The target is RsbW, a serine/threonine-protein kinase from Nocardioides zeae. Its site is a mostly helical surface with adjoining loops, where nonpolar patches lie among charged side chains.

Target sequence: MTTSPLSSPPPGWHVVDVPHSDEAARRTCDVVRGALEALHLPTHVLNDAVIVAGELVINAVEHGSPGPGDQIELAWSVEPSHVVLRVTDGGAGPAITVQPVSDDGLRGRGLAMVAAICDDWSVTRATGTTVTARIAL

Starting 70-residue minibinder: MSKKELLDYLSKKAEKYGDSKYAMYLALKYALEDGSKDQFYRLEKFVKKYSNDPEFRKAFEEAKKILEKR

Co-folded model of the target and the binder:
């Protein structure tokens, strides 16, 4: 179990499970805001990341039917040129894979703000749906 | 309405909602609080195309007036 205030799970990545519920957006925004504020990122990047993370989680709640866990996995990483956000609907599915970028999933899932803010994103479909979004630093 | 009064209003609206409206009100609060015209204008594109919440649109227009007055 990690005790770091910044959370240090797998290298370079932070992972949080959020309930598949009406409160997911607020929980997600709070978690991401706290984590990224500690890193002293530019304010516009922080704000964009919080908004994108919330939209991704809401999309998973509204359009994703999770597996037995009733959880949504939220993950993020700060890379040299991007903040990367990833949301996977479904439980702790073992076979999550990343596939080439697909434009059709974002339009059909109501992710207009993600498309407006991010300069890159991808959608992969395995046990559940994973949306990965990248925000330029 | 003053900038401080509007920020307080947006905070209370964001706190009241725990869904997609939370993110919208928070985004507007952030843009107004920082004075970031770039983020504000990006949000304006979204508001025009996808928002049909009249209360949010009114708050957005109030924030626009404050940011454009300097």
């Amino acid at each position: 179990m990690t005790t770091s205030p910044l959370s240090s799970p797998p290298p370079g990545w932070h992972v949080v499970d959020v309930p598949h519920s009406d409160e997911a957006a607020r929980r997600t925004c709070d978690v991401v805001r706290g984590a990224l504020e500690a890193l002293h990122l530019p304010t516009h990047v922080l704000n964009d990341a919080v908004i994108v993370a919330g939209e991704l989680v809401i999309n998973a709640v509204e359009h994703g039917s999770p597996g037995p866990g009733d959880q949504i996995e939220l993950a993020w990483s700060v890379e040299p040129s991007h903040v990367v956000l990833r949301v996977t609907d479904g439980g702790a599915g073992p076979a999550i894979t990343v596939q080439p970028v697909s434009d059709d999933g974002l339009r059909g899932r109501g992710l207009a703000m993600v498309a407006a803010i991010c300069d890159d994103w991808s959608v992969t479909r395995a046990t559940g749906t994973t949306v990965t979004a990248r925000i330029a630093l | 309405m003053s900038k401080k009064e509007l920020l307080d209003y947006l905070s209370k609206k964001a706190e009241k909602y725990g869904d997609s409206k939370y993110a919208m009100y928070l985004a507007l609060k952030y843009a107004l609080e920082d004075g970031s015209k770039d983020q504000f204008y990006r949000l304006e594109k979204f508001v025009k195309k996808y928002s049909n919440d009249p209360e949010f649109r009114k708050a957005f227009e109030e924030a626009k007036k404050i940011l454009e007055k300097r």

All structures and outcomes here are computed predictions, not measurements. Each design mutates the best binder so far, called the template. Residues belong to the binder unless marked as the target's.

If G18K, A27R and Y30E were made, would binding suffer?

Result: Yes, predicted binding falls. In the template, Tyr30 on helix 2 hydrogen-bonds to target Arg33 and rests against target Asn47 and Val50. Losing that ring may matter, but the mutant cannot be placed reliably.

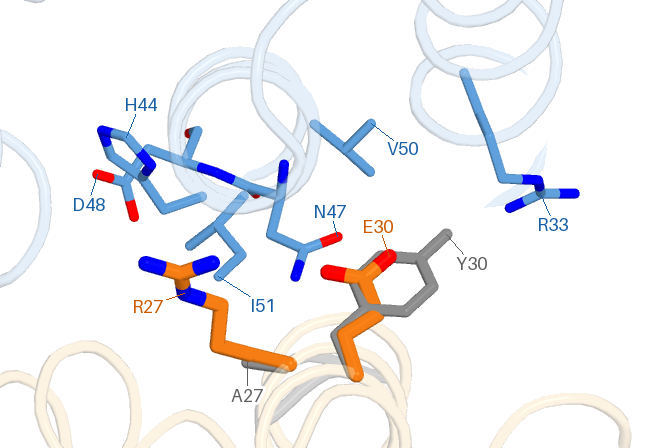
Y30E and A27R are overlaid on the template's pose near target Arg33 and Ile51, with old side chains gray, new ones orange and target residues blue. Each close-up shows one of several predicted models, with close polar atoms joined by dashes; some don't hold up in repeat predictions, and the text doesn't count them.

How does binding shift, if at all, with S20N, R42M and F46Q?

Result: It is predicted to shift downward. No dependable pose emerges. On helix 3, methionine cannot reproduce Arg42's salt bridge to target Asp48, and polar glutamine replaces a ring that lay against target Ala112 and Met113.

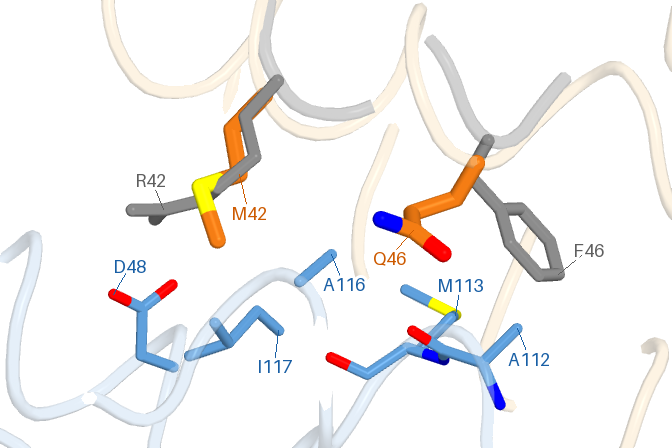
F46Q and R42M are overlaid on the template's pose near target Asp48 and Met113.

What do A23L and F46G do to binding?

Result: They greatly enhance predicted binding, and this becomes the template. Where Ala23 hardly reached the target, Leu23 extends from helix 2 to target Ile51, Gly54, Glu55, Ile58 and Met113. Gly46 gives up most of the old ring's contact, while the binder's loop gains backbone hydrogen bonds to target Ala25 and Arg26. Leucine plausibly fills a hollow, though removing Phe46 may also help the binder settle.

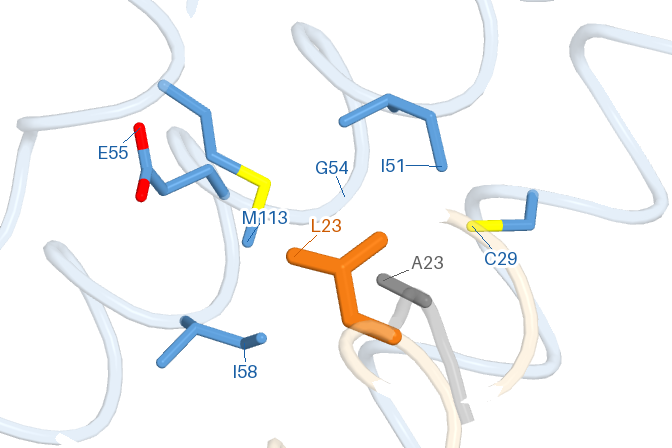
A23L is shown among target Ile51, Gly54, Ile58 and Met113.

Were the binder to carry S20I, Y22F and R42K, how would it fare?

Result: Likely better, and all three carry forward. Phe22 adds target Ala25 to tyrosine's contacts with target Arg26 and Cys29, perhaps fitting better without the hydroxyl. Lys42 keeps the salt bridge to target Asp48, which Gln39 now hydrogen-bonds to as well. Ile20 only grazes target Ile58.

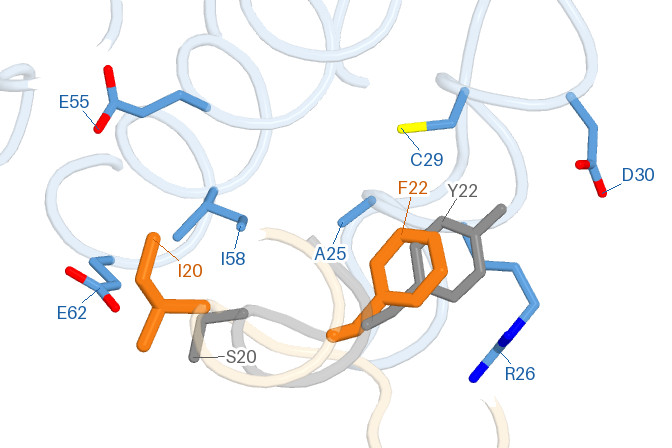
Y22F and S20I appear with target Ala25, Cys29 and Ile58.

Would A14N, L23Y and L26A hurt binding?

Result: Yes, predicted binding drops sharply. The binder's placement becomes uncertain. Tyrosine may crowd Leu23's hollow, and alanine is probably too short to replace Leu26 against target Cys29 and Ile51.

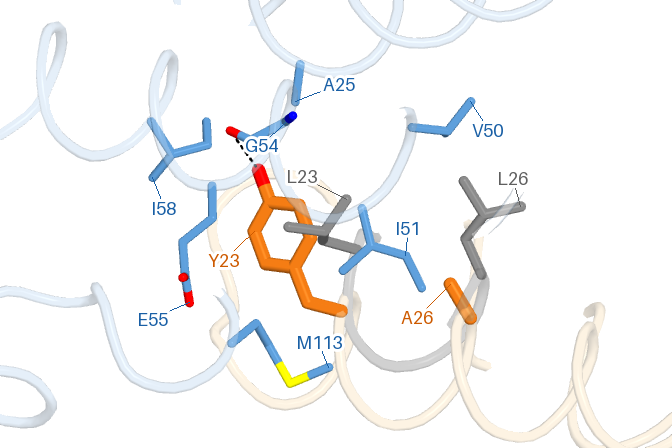
L23Y and L26A appear with target Ile51 and Gly54.

Which way does binding move with F22M, D34N and Q39F?

Result: Far downward, in the prediction. Met22 loses the ring's contact with target Cys29, and Asn34 stays peripheral. Phe39 meets target Ile117 but cannot hydrogen-bond to target Asp48. Lys42's salt bridge also disappears, depriving that acid of both partners.

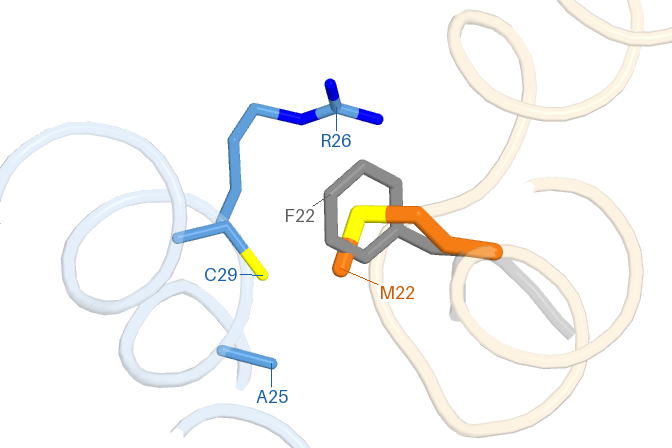
F22M is shown with target Ala25, Arg26 and Cys29.

What effect do G18Y and G46A have?

Result: Predicted binding is about unchanged, so the template stays. Both glycines barely met the target. Tyr18 now reaches target Asp22 and Glu23, and Ala46 meets target Met113, but Leu23 loses target Ile51. New contacts need not bring a net gain.

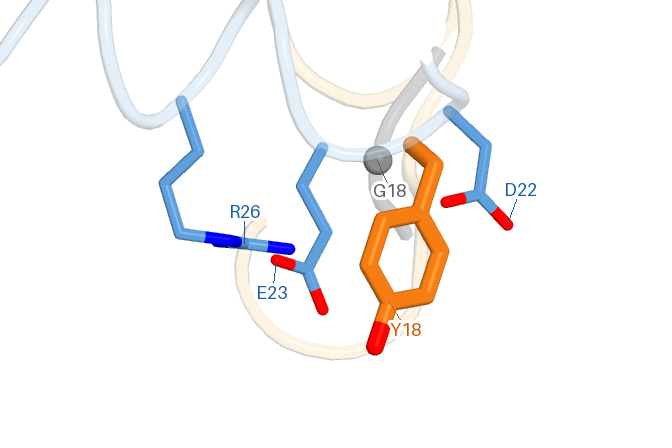
G18Y is shown with target Asp22 and Glu23.

How would a binder with G18T, L43V and F60L compare?

Result: Likely better, making it the new template. Thr18 in the loop only brushes the target, and positions 43 and 60 make no lasting contact before or after, so direct contacts don't explain the gain. Helix 3 may settle differently: Lys49 now meets target Ala112, while Tyr50 hydrogen-bonds to that residue's backbone and lies against target Glu55.

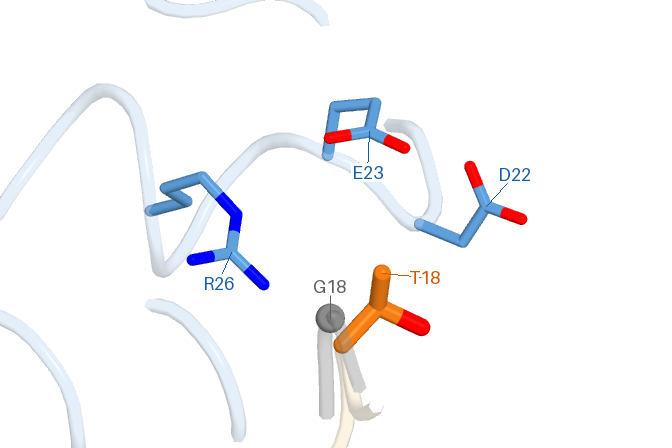
G18T appears with target Asp22, Glu23 and Arg26.

If F22I and A27K were made, would binding suffer?

Result: Yes, a large loss is predicted. Ile22 keeps target Arg26 but loses target Ala25 and Cys29. Lys27 retains alanine's contact with target Ile51 and adds a salt bridge to target Asp48, while Gln39's bond to that acid vanishes. The new charge pair apparently cannot offset the losses.

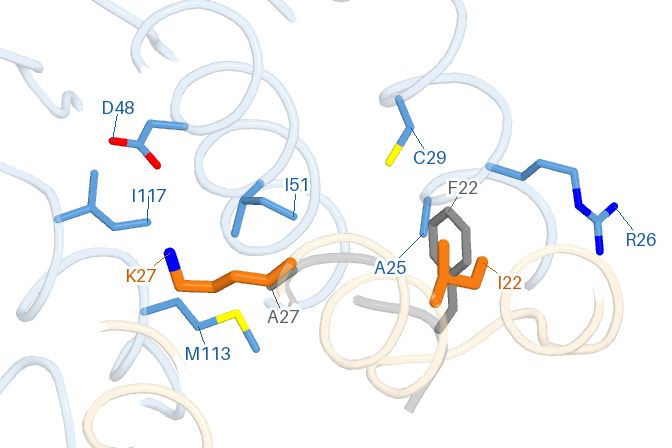
F22I and A27K appear with target Arg26, Asp48 and Ile51.

How does binding shift with Y17E, Y30K and K42F?

Result: Steeply downward, as modelled. There is no trustworthy pose to inspect. Tyr17 bonded through its backbone, so likelier causes are losing Tyr30's broad contact and Lys42's charge beside target Asp48.

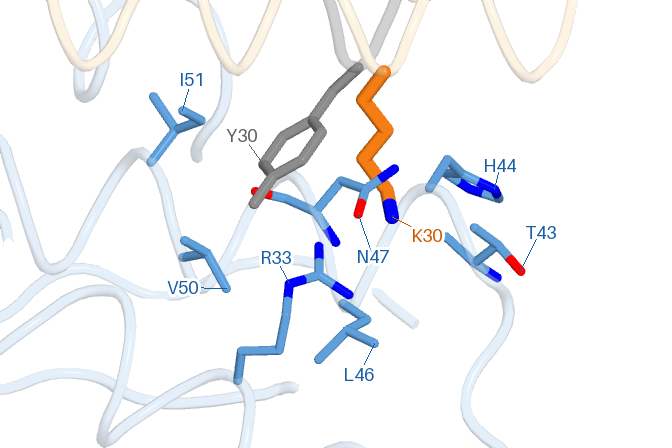
Y30K is overlaid on the template's pose near target Arg33 and Asn47.

What do M24F, L26R and Y30H do to binding?

Result: They severely impair predicted binding. The smaller His30 loses tyrosine's hydrogen bond to target Arg33 and its contact with target Val50. Arginine at binder position 26 still touches target Ile51 but brings positive charge near target Arg33, probably causing repulsion. Phe24 makes no persistent contact.

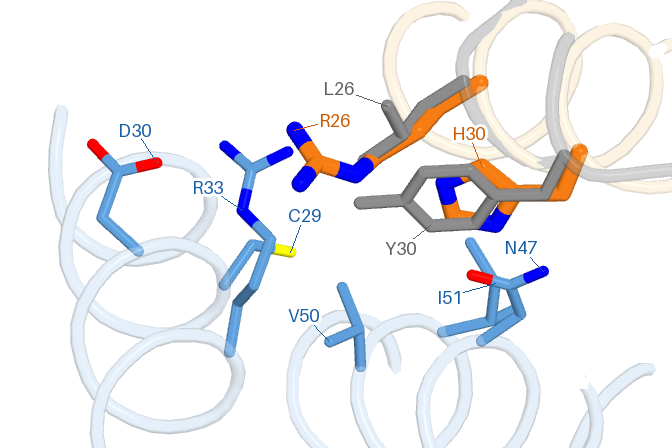
Y30H and L26R appear with target Arg33 and Ile51.

Were the binder to carry L26R and K45E, how would it fare?

Result: Likely worse than the template. The new arginine gives up leucine's contact with target Ile51 and approaches another positive charge, the target's own Arg26. Glu45 trades contact with target Ala116 for a salt bridge to target Arg107, seemingly too little compensation.

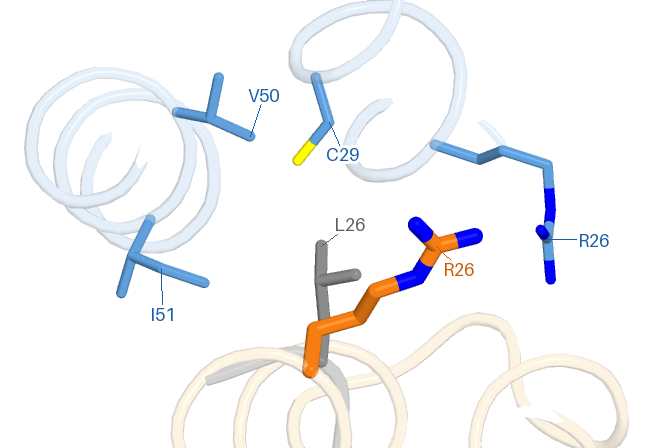
L26R is shown with target Arg26, Cys29 and Ile51.

Would Y17A, F22L and K42R weaken binding?

Result: Yes, weaker binding is expected. Ala17 preserves the backbone hydrogen bond to target Arg26, but Leu22 falls short of target Cys29. Arg42 keeps the salt bridge while losing lysine's contacts with target Ala116 and Ile117. Even conservative swaps can cost packing.

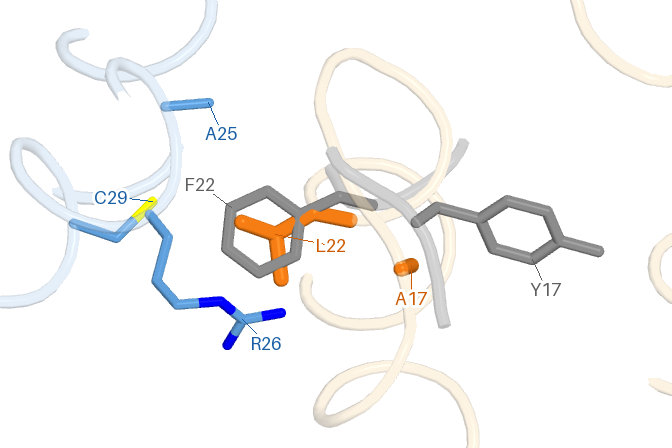
F22L and Y17A appear with target Arg26 and Cys29.

How does binding respond to L23P and Y50H?

Result: It shifts downward in the prediction. Pro23 loses target Gly54 and Glu55 and may strain its helix. His50 scarcely reaches the surface, whereas Tyr50 hydrogen-bonded to target Glu55 and the backbone of target Gly110, Leu111 and Ala112.

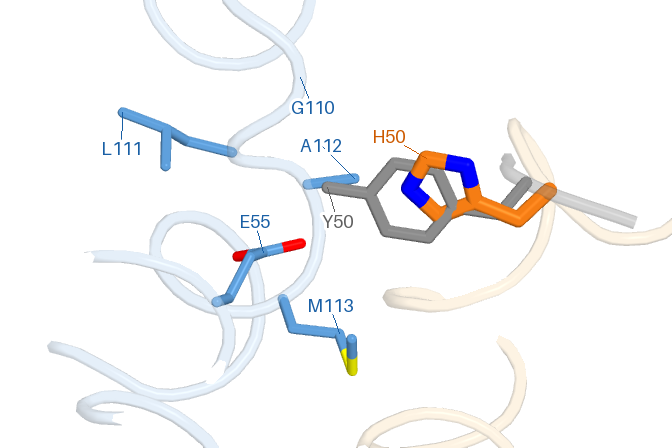
Y50H is shown with target Glu55, Gly110 and Ala112.

What effect do D8E, E33R and K49F have?

Result: They leave predicted binding about level, and the template stays. Phe49 touches target Arg107 and Ala112 just as lysine did, suggesting that charge matters little here. Position 8 remains off the interface, and the binder's new Arg33 only skims target Asn47.

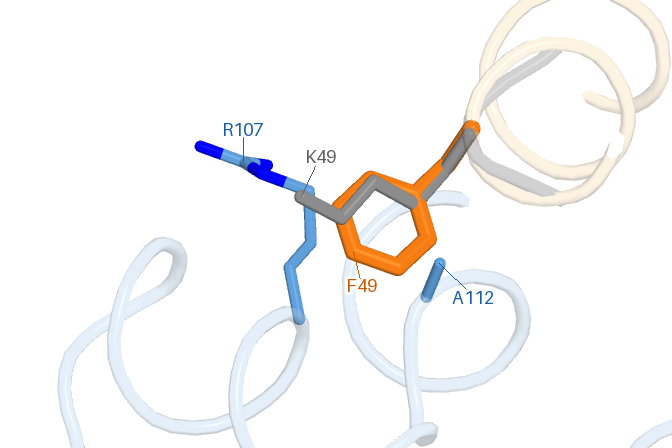
K49F is shown with target Arg107 and Ala112.

How would a binder with F22S, L23Y and Y30N fare?

Result: Likely far worse. Its bound position is unresolved. Small polar residues replace both contacting rings of helix 2 while position 23 grows bulkier, and any of these could spoil the fit.

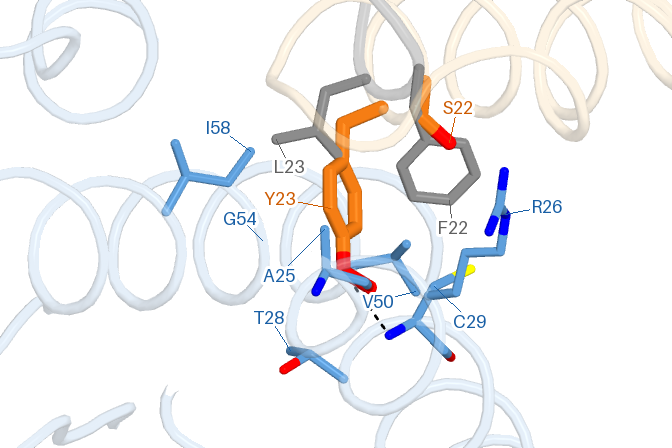
L23Y and F22S appear with target Ala25, Cys29 and Gly54.

If E15G and K49G were made, would binding suffer?

Result: No, it is predicted to hold steady, and the template is kept. Position 15 bonds to target Arg26 through its backbone, which glycine preserves. Gly49 loses target Arg107 and Ala112, so those contacts seem dispensable, though new ones from Met24 and Gln39 may compensate.

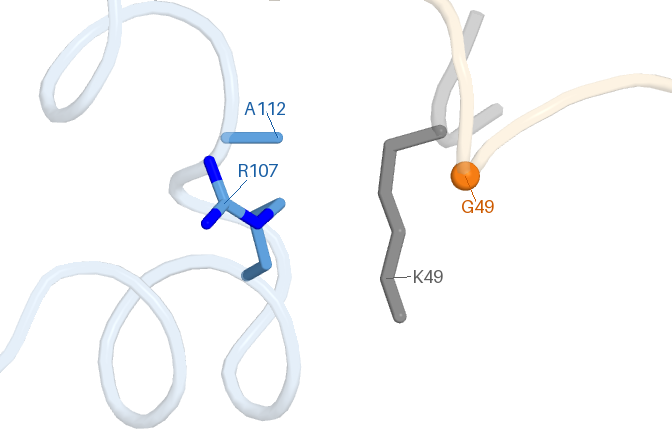
K49G appears with target Arg107 and Ala112.

Which way does binding move with L23Y and K42V?

Result: Sharply downward, as computed. Tyr23 reaches beyond leucine's footprint to target Ala25 and Cys29, but the binder shifts, with Phe22 losing target Ala25 and Leu26 losing target Ile51. Val42 makes nonpolar contacts but forfeits the salt bridge to target Asp48.

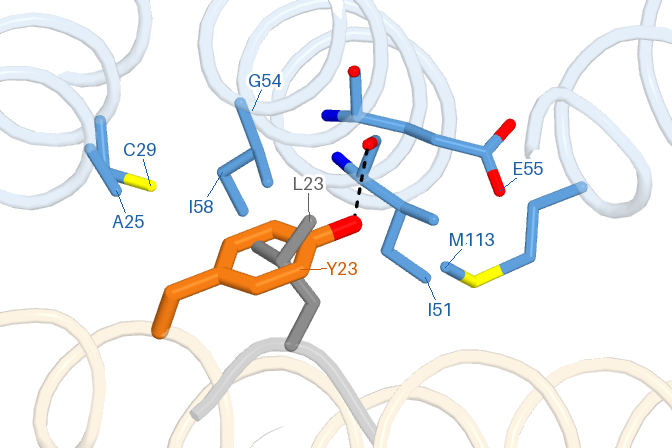
L23Y is shown among target Ala25, Cys29 and Ile51.

What do I20F, L23W and Y30Q do to binding?

Result: They greatly impair predicted binding. Phe20 gains firmer contact with target Ile58, and Trp23 retains leucine's partners. Gln30 still hydrogen-bonds to target Arg33 but loses target Val50, and Lys42's salt bridge breaks. Tryptophan's bulk or the missing Tyr30 ring may unsettle the wider interface.

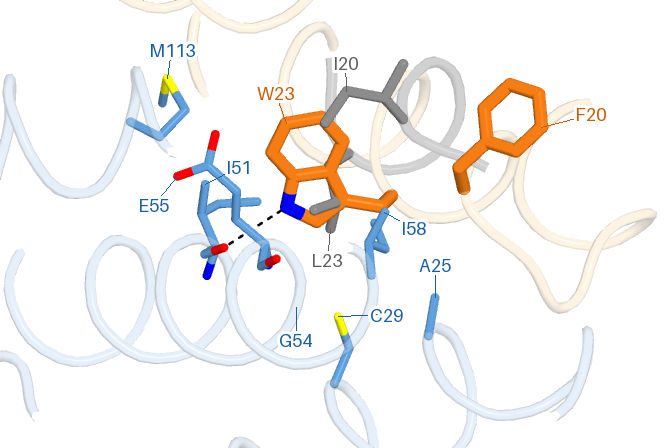
L23W and I20F appear with target Ile51, Gly54 and Ile58.

The best design overall is the template completed by G18T, L43V and F60L, which also carries A23L, F46G, S20I, Y22F and R42K. It is predicted to bind far better than the start, with a confidently modelled interface.

Final sequence: MSKKELLDYLSKKAEKYTDIKFLMYLALKYALEDGSKDQFYKVEKGVKKYSNDPEFRKALEEAKKILEKR

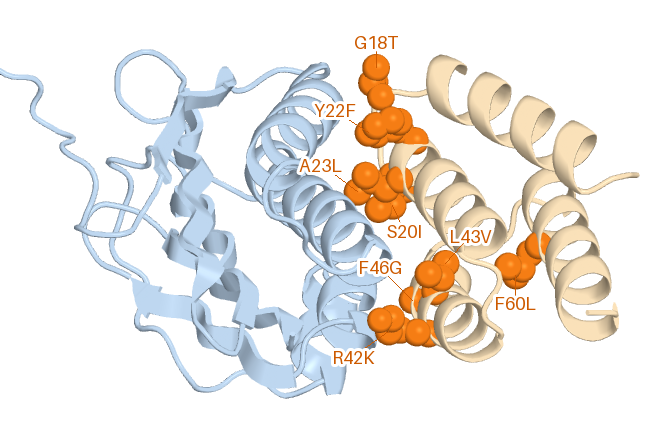
The final complex shows the target in pale blue and the binder in pale orange, with mutated side chains as orange spheres.

What does this target want? Because mutations come in groups, individual preferences are inferences. On helix 2, the predictions favor Phe22 against target Ala25, Arg26 and Cys29, a medium-sized nonpolar Leu23 over target Gly54, and uncharged Leu26 and Ala27 beside target Ile51. Tyr30 supplies both a broad ring and a hydrogen bond to target Arg33.

On helix 3, they favor Gln39 and Lys42 as polar and positive partners for target Asp48, a small residue at 46, and Tyr50 bonding to target Glu55 and the nearby loop. Position 49 appears tolerant, as does position 15, which bonds through its backbone.

The predictions argue against large aromatics or proline at 23, arginine at 26 near the target's own arginines, replacing the rings at 22, 30 or 50, and removing the positive charge at 42.